# Mutations at the interface of a nanobody and a peptidase M15A domain protein

The target is a peptidase M15A C-terminal domain-containing protein: MLLRDTANFKIVKFACQHCGALKLDLALLMLAQALREHFGEPLKVESGYRCPVHNKAVGGAENSRHLHGDAVDLHLLNKDRGNFQKLQKLYDTALALNPNGGVGLYDWGVHVDTRGEKARWDYRSDKYKEVMGKMDV

The starting binder is a nanobody (VHH): QVQLVESGGALVQPGGSLRLSCAASGFTVRFHNMRWYRQAPGKEREWVAGMEGFDGETSYEDSVKGRFTISRDDARNTVYLQMNSLKPEDTAVYYCNVYLYPHYWGQGTQVTVSS

Modelled complex:
């Protein structure tokens, strides 16, 4: 399959926010599209590929999957920031669709990656954790 | 280092117009989701407008839609908010925002719309 825009994602949005270079695994793009479809509402790409310079600048781990082009941070719409129910639905959807990859939970949305092994983390602020409670992994 | 500097806030009569600017340094505005927020006294900071990185797709909070326009000048690394048909309820400090893990904010610029 050729790498091209999906119904809901332009591949240019996955480019590095520092240098504009694009590195995008097809499996990740398909996961993002499936996640959008099952979530049922628009999502925004916050970060896709990160070159080494950018990954360091944003505090990314040295082994971050964003360095490999097989990870994406998907953000709720700006108007939906603070909607705990939508965030929960997004996380539950990501868990269901990506059982064998990385899923990270943040106040703004989720990180997903196709690393090929289960990885889970919760980087919500204390406020979100207090309101939403613990998340099943 | 990441820096956002807002300017253009002023006192204006209802129905007037203002253009706010957000000069950015330490990152490339074209590649980032840029946002304007505002905060009125005693209220929480609320999202106003956004522009997505790369293709520049715009979005607006319902109460400003059709009156406010977000734009950017990639060559100057600057984001703008054109505010038309200003109302007293638009009175607030306006903030430019980018998320680079964490959120970065400018100092804000005061917009006052008084009859």
């Amino acid at each position: 399959m050729l790498l091209r825009d999906t119904a809901n994602f332009k591949i240019v949005k996955f480019a590095c926010q520092h240098c504009g270079a694009l590195k995008l695994d097809l499996a990740l793009l398909m996961l993002a599209q499936a996640l959008r479809e099952h979530f049922g509402e628009p999502l925004k790409v916050e970060s896709g590929y990160r070159c080494p310079v950018h990954n360091k600048a944003v505090g990314g781990a040295e082994n971050s999957r964003h360095l490999h082009g097989d990870a994406v941070d998907l953000h709720l719409l700006n108007k939906d920031r603070g909607n705990f129910q939508k965030l929960q639905k997004l996380y539950d959807t990501a868990l269901a669709l990506n059982p064998n990859g990385g899923v990270g939970l943040y106040d703004w949305g989720v990180h997903v990656d196709t690393r090929g092994e289960k990885a889970r983390w919760d980087y919500r602020s204390d406020k979100y954790k207090e309101v939403m409670g613990k998340m099943d992994v | 280092q990441v820096q956002l500097v807002e300017s253009g806030g002023a006192l204006v009569q209802p129905g007037g117009s203002l253009r706010l600017s957000c000069a950015a340094s330490g990152f490339t505005v074209r590649f980032h989701n840029m946002r304007w927020y505002r905060q009125a006294p005693g209220k929480e900071r609320e999202w106003v407008a956004g522009m997505e990185g790369f293709d520049g797709e715009t979005s607006y909070e319902d109460s400003v839609k059709g009156r406010f326009t977000i734009s950017r000048d990639d060559a100057r690394n600057t984001v703008y908010l054109q505010m038309n048909s200003l109302k007293p309820e638009d009175t607030a400090v306006y903030y430019c925002n980018v998320y680079l893990y964490p959120h970065y904010w400018g100092q804000g610029t005061q917009v006052t719309v008084s009859s």

The site combines a loop at target residues 15–20, a basic patch (Lys10, Lys13, Lys44) and acidic strand residues (Glu46, Asp73), along with Val58, Asn78, Arg81 and Trp108. Numbering is sequential along each chain and follows no antibody scheme. All structures here are predicted, and every binding outcome is computed from them, not measured. Each variant is made from and compared with the current lead, initially the starting nanobody.

## Variant 1: Glu52→Asp and Asp55→Thr

In the binder's CDR2, Glu52 forms salt bridges with target Lys13 and Lys44, and Asp55 with Lys10 and Lys13. With both mutations present, the binder's predicted hold loosens greatly, and they are dropped. The complex cannot be modelled reliably. Shortening one acid and removing the other plausibly spoils the match to the lysines.

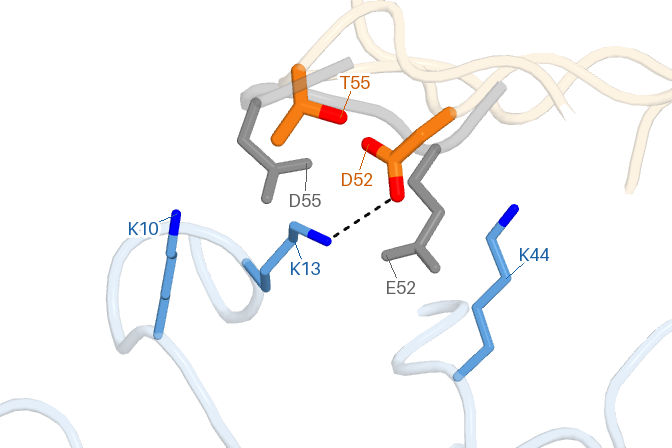
Glu52→Asp and Asp55→Thr beside target Lys10, Lys13 and Lys44, with old side chains gray, new ones orange and target residues blue. Each close-up shows one of several predicted models, with close polar atoms joined by dashes; the discussion ignores those that don't recur across predictions.

## Variant 2: Phe54→Met and Tyr99→Phe

CDR2 Phe54 rests against target Val12 and Ala15, while CDR3 Tyr99 contacts target Glu46 and hydrogen-bonds to Trp108. If these mutations are introduced, predicted binding weakens sharply, so the lead stands. No dependable binding geometry emerges. Losing the ring at 54, the hydroxyl at 99 or both could be responsible.

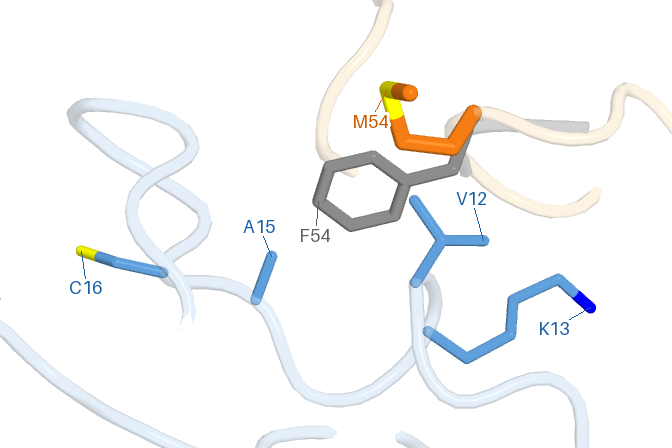
Phe54→Met, laid onto the earlier design's pose, near target Val12, Lys13 and Ala15.

## Variant 3: Thr28→Ile and Tyr101→His

CDR1 Thr28 grazes target Gln17, and CDR3 Tyr101 lies against target Ser47, Val58 and Asp73, hydrogen-bonding to the last. Checked in silico, the pair looks like a downgrade and is not kept. Ile28 only brushes target His18, and His101 retains just Val58. Binder Arg35 also sits near the like-charged target Lys44. The likely cost is that contacts disappear with little to replace them.

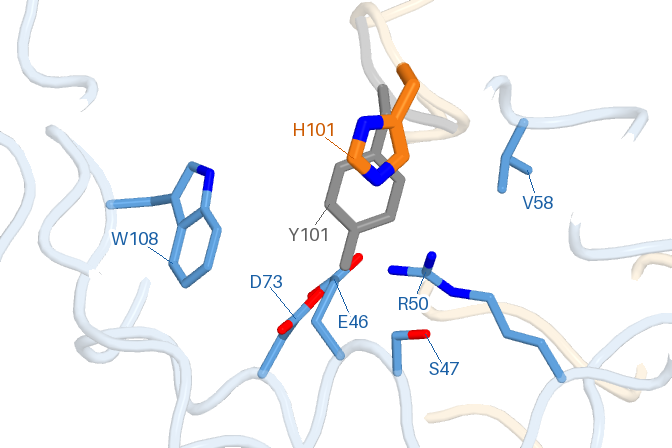
Tyr101→His among target Ser47, Arg50, Val58 and Asp73.

## Variant 4: Phe31→Tyr and His103→Phe

CDR1 Phe31 covers the target loop from Gln17 to Gly20, with a backbone hydrogen bond to Gln17. CDR3 His103 hydrogen-bonds to target Arg81. Predicted binding after these mutations is much stronger, and this variant becomes the current lead.

Tyr31 covers the same loop, Phe103 leans on Arg81, and binder Tyr101 gains a hydrogen bond to target Arg50. Aromatic rings pair well with arginine, and tyrosine may suit a partly exposed loop, but neither mutation can be credited separately.

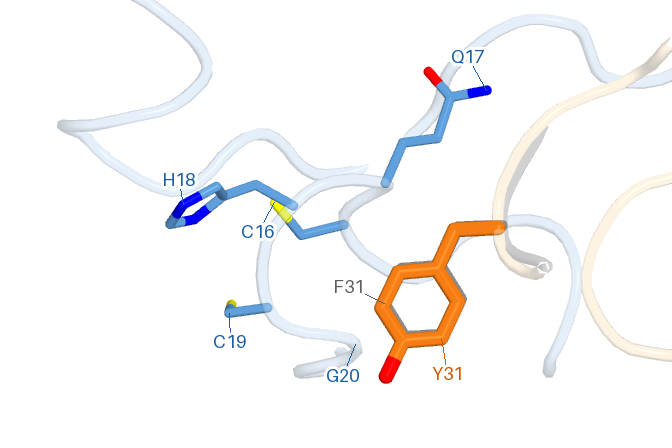
Phe31→Tyr at the target loop from Cys16 to Gly20.

## Variant 5: Met34→Phe and Phe54→Val

CDR1 Met34 has no persistent contact with the target, whereas Phe54 meets target Val12 and Ala15. In this variant, the modelled interaction is strongly disfavoured, and the lead is unchanged. The binder has no reliable placement, so contacts cannot explain the loss.

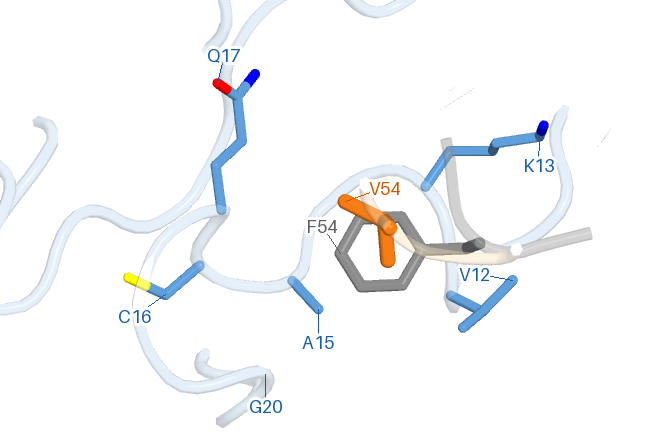
Phe54→Val near target Val12, Lys13, Ala15 and Gln17.

## Variant 6: Tyr31→Asn, Asn33→Asp, Phe54→Trp and Asp55→Glu

In CDR1, Tyr31 covers the target's Gln17 loop, and Asn33 hydrogen-bonds to target Glu46 and the Val45 backbone. Phe54 meets target Val12 and Ala15, and Asp55 pairs with Lys10 and Lys13. With all four mutations present, the binder's hold is expected to loosen greatly, and none is kept. The prediction gives no trustworthy arrangement. Repulsion between Asp33 and target Glu46 is one of several possible causes.

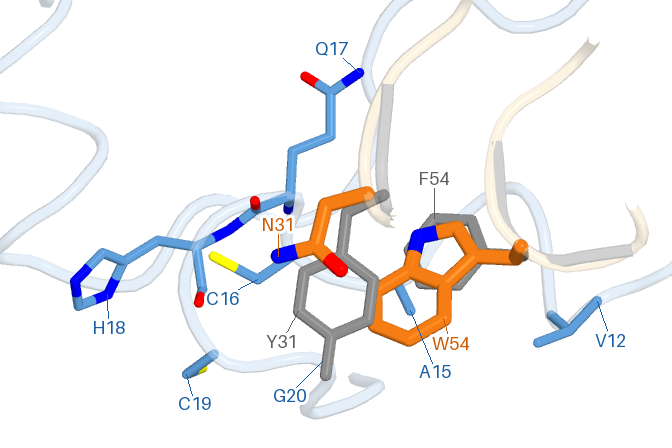
Tyr31→Asn and Phe54→Trp, laid onto the earlier design's pose, with target Val12 and Ala15 through Gly20.

## Variant 7: Leu100→Tyr and Tyr101→Gly

CDR3 Leu100 only skims target His54 and Val58. Tyr101 contacts target Ser47, Arg50 and Val58 and hydrogen-bonds to Arg50 and Asp73. If both mutations are introduced, predicted binding improves, and the variant becomes the current lead.

Tyr100 lies along the target helix at His54, Ala57 and Val58, while Gly101 hardly reaches Val58. Binder Phe103 gains contact with target Trp108, although Asn33 loses its bond to Glu46. The ring at 100 probably compensates for the one removed at 101, and glycine may help the loop adjust.

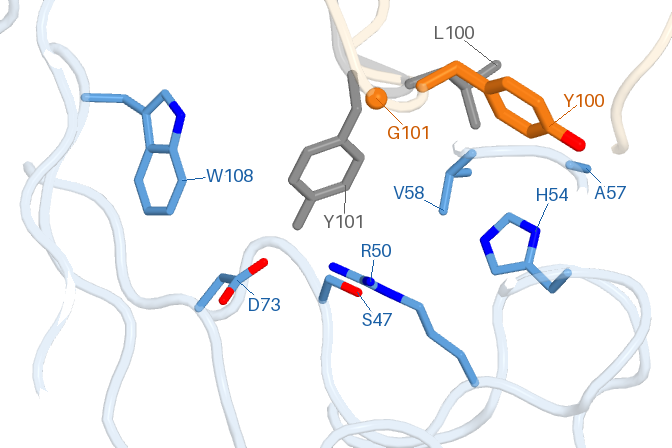
Leu100→Tyr and Tyr101→Gly with target Arg50, His54, Ala57, Val58 and Asp73.

## Variant 8: Val29→Leu and Phe54→Val

CDR1 Val29 makes no lasting target contact, and Phe54 now spans target Val12, Lys13 and Ala15. Checked computationally, this pair looks like a large downgrade and is discarded. Leu29 stays off the target, and Val54 reaches only Val12. Binder Asp55 loses its salt bridge to target Lys10, though Glu57 gains one to Lys13. Reduced CDR2 packing may contribute, as may an indirect effect of Leu29 on CDR1.

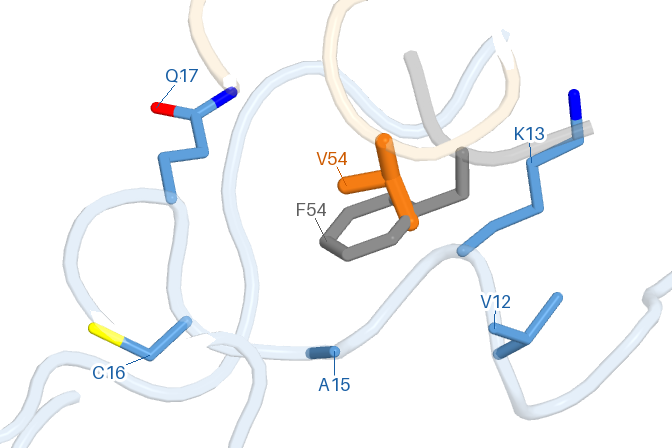
Phe54→Val beside target Val12, Lys13 and Ala15.

## Variant 9: His32→Leu and Tyr100→Phe

CDR1 His32 touches target Gln17, and Tyr100 lies on target His54, Ala57 and Val58. Computed binding after these mutations is about the same, so the lead is retained. Both new side chains keep their predecessors' partners, which suggests that the ring at 100 matters more than its hydroxyl.

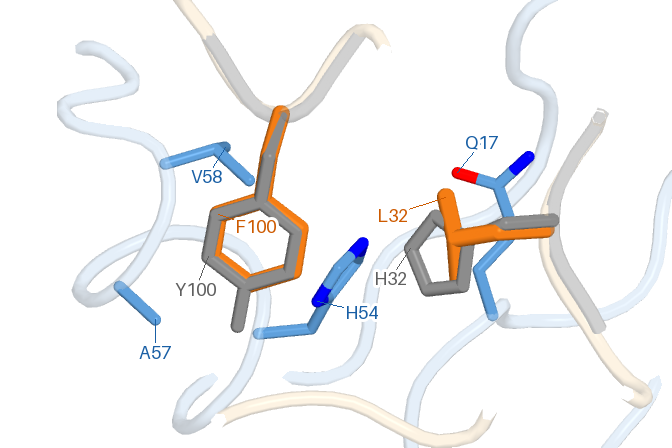
Tyr100→Phe and His32→Leu with target Gln17, His54, Ala57 and Val58.

## Variant 10: Val29→Leu and Arg30→Gly

Neither of these CDR1 residues engages the target consistently. In this variant, the predicted interaction is strongly disfavoured, and the lead stands. Leu29 remains out of contact, and Gly30 grazes target Gln17. Binder Tyr31 trades target His18 for Cys19, and Asn33 loses its hydrogen bond to the target's Val45 backbone. One or both original residues may support the shape of CDR1.

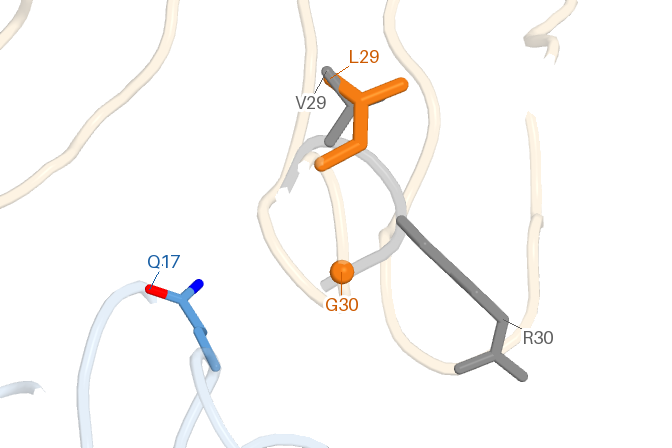
Arg30→Gly and Val29→Leu near target Gln17, with the old binder laid onto the new pose.

## Variant 11: Phe54→Val and Pro102→Gly

Phe54 sits against target Val12, Lys13 and Ala15, while CDR3 Pro102 has no regular target partner. With both mutations present, the modelled hold loosens greatly, and the variant is set aside. Val54 keeps Val12 and Ala15, and Gly102 gains no partner. Binder Asp55 again loses target Lys10 as Glu57 gains Lys13. A smaller side chain at 54 and a more flexible CDR3 may be costly without enough added packing elsewhere.

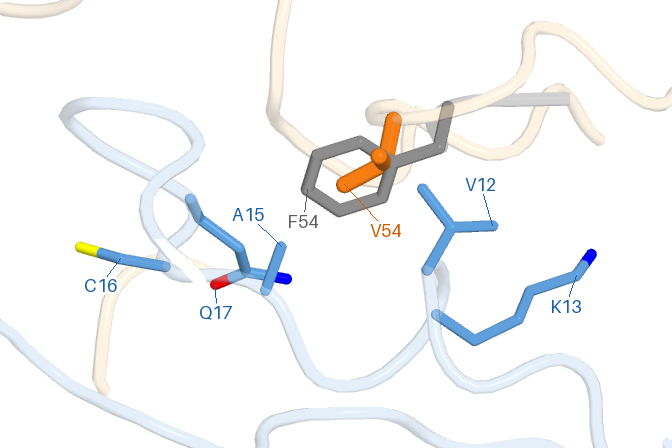
Phe54→Val with target Val12, Lys13 and Ala15 through Gln17.

## Variant 12: Tyr31→Gln, Gly53→Asp, Phe54→Ile and Tyr99→Leu

Tyr31 contacts target Gln17, His18 and Gly20, and Tyr99 contacts target Glu46 and Trp108. In CDR2, Gly53 skims target Lys13, and Phe54 meets Val12, Lys13 and Ala15. If all four mutations are introduced, predicted binding weakens sharply, and the lead is unchanged. No reliable complex is obtained. Removing an aromatic ring from every CDR plausibly sacrifices too much surface, although the individual effects are unresolved.

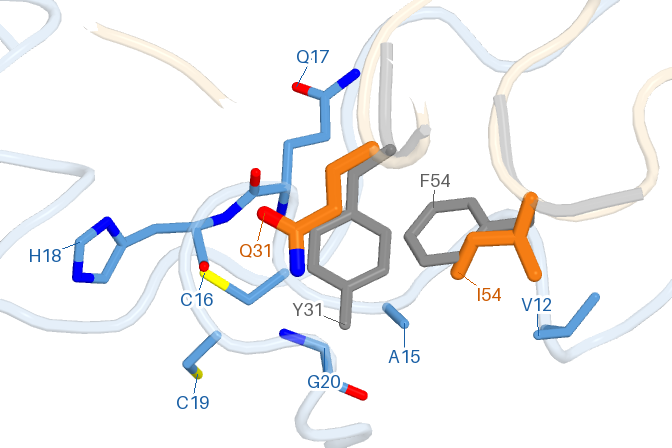
Tyr31→Gln and Phe54→Ile, laid onto the earlier design's pose, with target Val12 and Ala15 through Gly20.

## Variant 13: His32→Asn and Phe54→Gly

His32 rests on target Gln17, and Phe54 on target Val12, Lys13 and Ala15. Checked in silico, the pair looks like a major downgrade and is dropped. Asn32 hydrogen-bonds to the side chain and backbone of Gln17, but Gly54 loses steady contact, and binder Asp55 no longer lies against Lys13. The new hydrogen bonds apparently cannot offset the lost CDR2 packing.

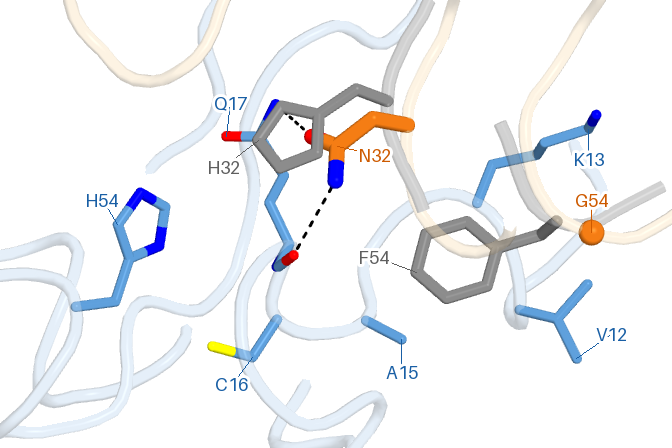
His32→Asn and Phe54→Gly with target Val12, Lys13, Ala15 and Gln17.

## Variant 14: Met34→Phe, Gly50→Phe, Phe54→Val and Pro102→Gly

Met34 and Pro102 lack steady target partners, CDR2 Gly50 just reaches target Asn78, and Phe54 covers target Val12, Lys13 and Ala15. Predicted binding after these mutations is stronger, and all four pass into the current lead.

Phe50 lies against target Lys44 and Asn78, Val54 contacts Lys13 and Ala15, and binder Asn33 regains its hydrogen bond to target Glu46. Phe34 and Gly102 stay off the target. Only Phe34 and Phe50 distinguish this design from variant 11, so together they account for the reversal. Phe50 is the likelier contributor because it adds contact where glycine had no side chain, but it is not tested alone.

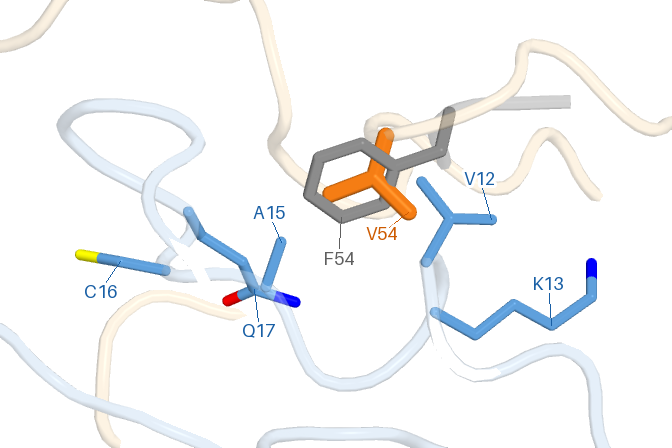
Phe54→Val alongside target Val12, Lys13, Ala15 and Cys16.

## Variant 15: Val54→Ile and Tyr99→Gln

Val54 touches target Lys13 and Ala15. Tyr99 now lies against target Glu46 and Ser47 and hydrogen-bonds to Asp73. In this variant, the computed interaction is strongly disfavoured, and neither mutation is kept. Ile54 contacts Val12 and Ala15, while Gln99 retains only Glu46. Binder His32 and Asn33 lose hydrogen bonds to the target backbone, and Arg35 comes near the like-charged target Arg81. Loss of the tyrosine seems the likelier cause, since the change at 54 is conservative.

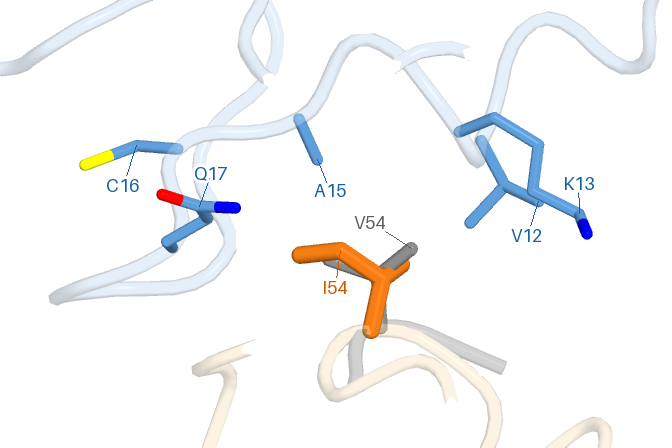
Val54→Ile near target Val12, Lys13 and Ala15.

## The resulting design

Variant 14 is the best design overall and is predicted to bind far better than the starting nanobody. It carries Phe31→Tyr, Met34→Phe, Gly50→Phe, Phe54→Val, Leu100→Tyr, Tyr101→Gly, Pro102→Gly and His103→Phe.

Its sequence is: QVQLVESGGALVQPGGSLRLSCAASGFTVRYHNFRWYRQAPGKEREWVAFMEGVDGETSYEDSVKGRFTISRDDARNTVYLQMNSLKPEDTAVYYCNVYYGGFYWGQGTQVTVSS

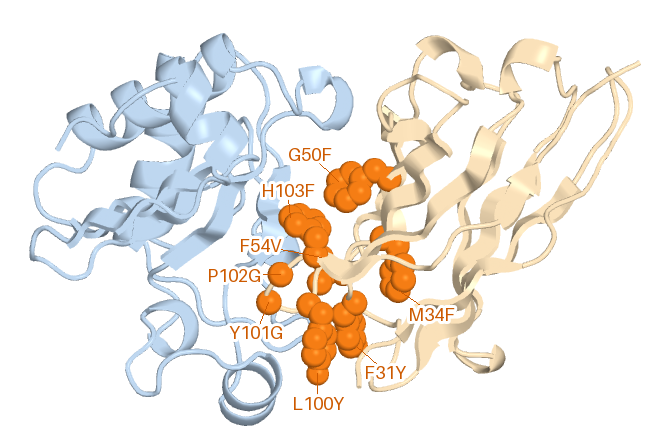
The whole final complex, with the target pale blue, the binder pale orange and side chains that differ from the start as orange spheres.

## What the target asks of a binder

The predictions favour aromatic side chains spread across the binder's CDRs. Tyr31 covers the target's Gln17–Gly20 loop, Phe50 meets Lys44 and Asn78, and Phe103 meets Glu46 and Trp108. Position 100 accepts tyrosine or phenylalanine against the target's His54–Val58 helix. Tyrosine is favoured at 99, by target Glu46 and Asp73: every variant replacing it fares far worse, though each also carries other mutations.

The models also favour complementary polar groups. Acids at binder positions 52, 55 and 57 face the target's lysines, Asn33 and Arg35 engage target Glu46, and Asn33 bonds to the Val45 backbone. Framework Trp47 adds packing against target Asn78 and Lys79.

Binder position 54 appears to need a hydrophobic side chain, with valine succeeding only in the design that also has both Phe34 and Phe50. The predictions argue against trimming the CDR2 acids together, changing positions 29 and 30 together, or removing an interface ring without supplying packing elsewhere.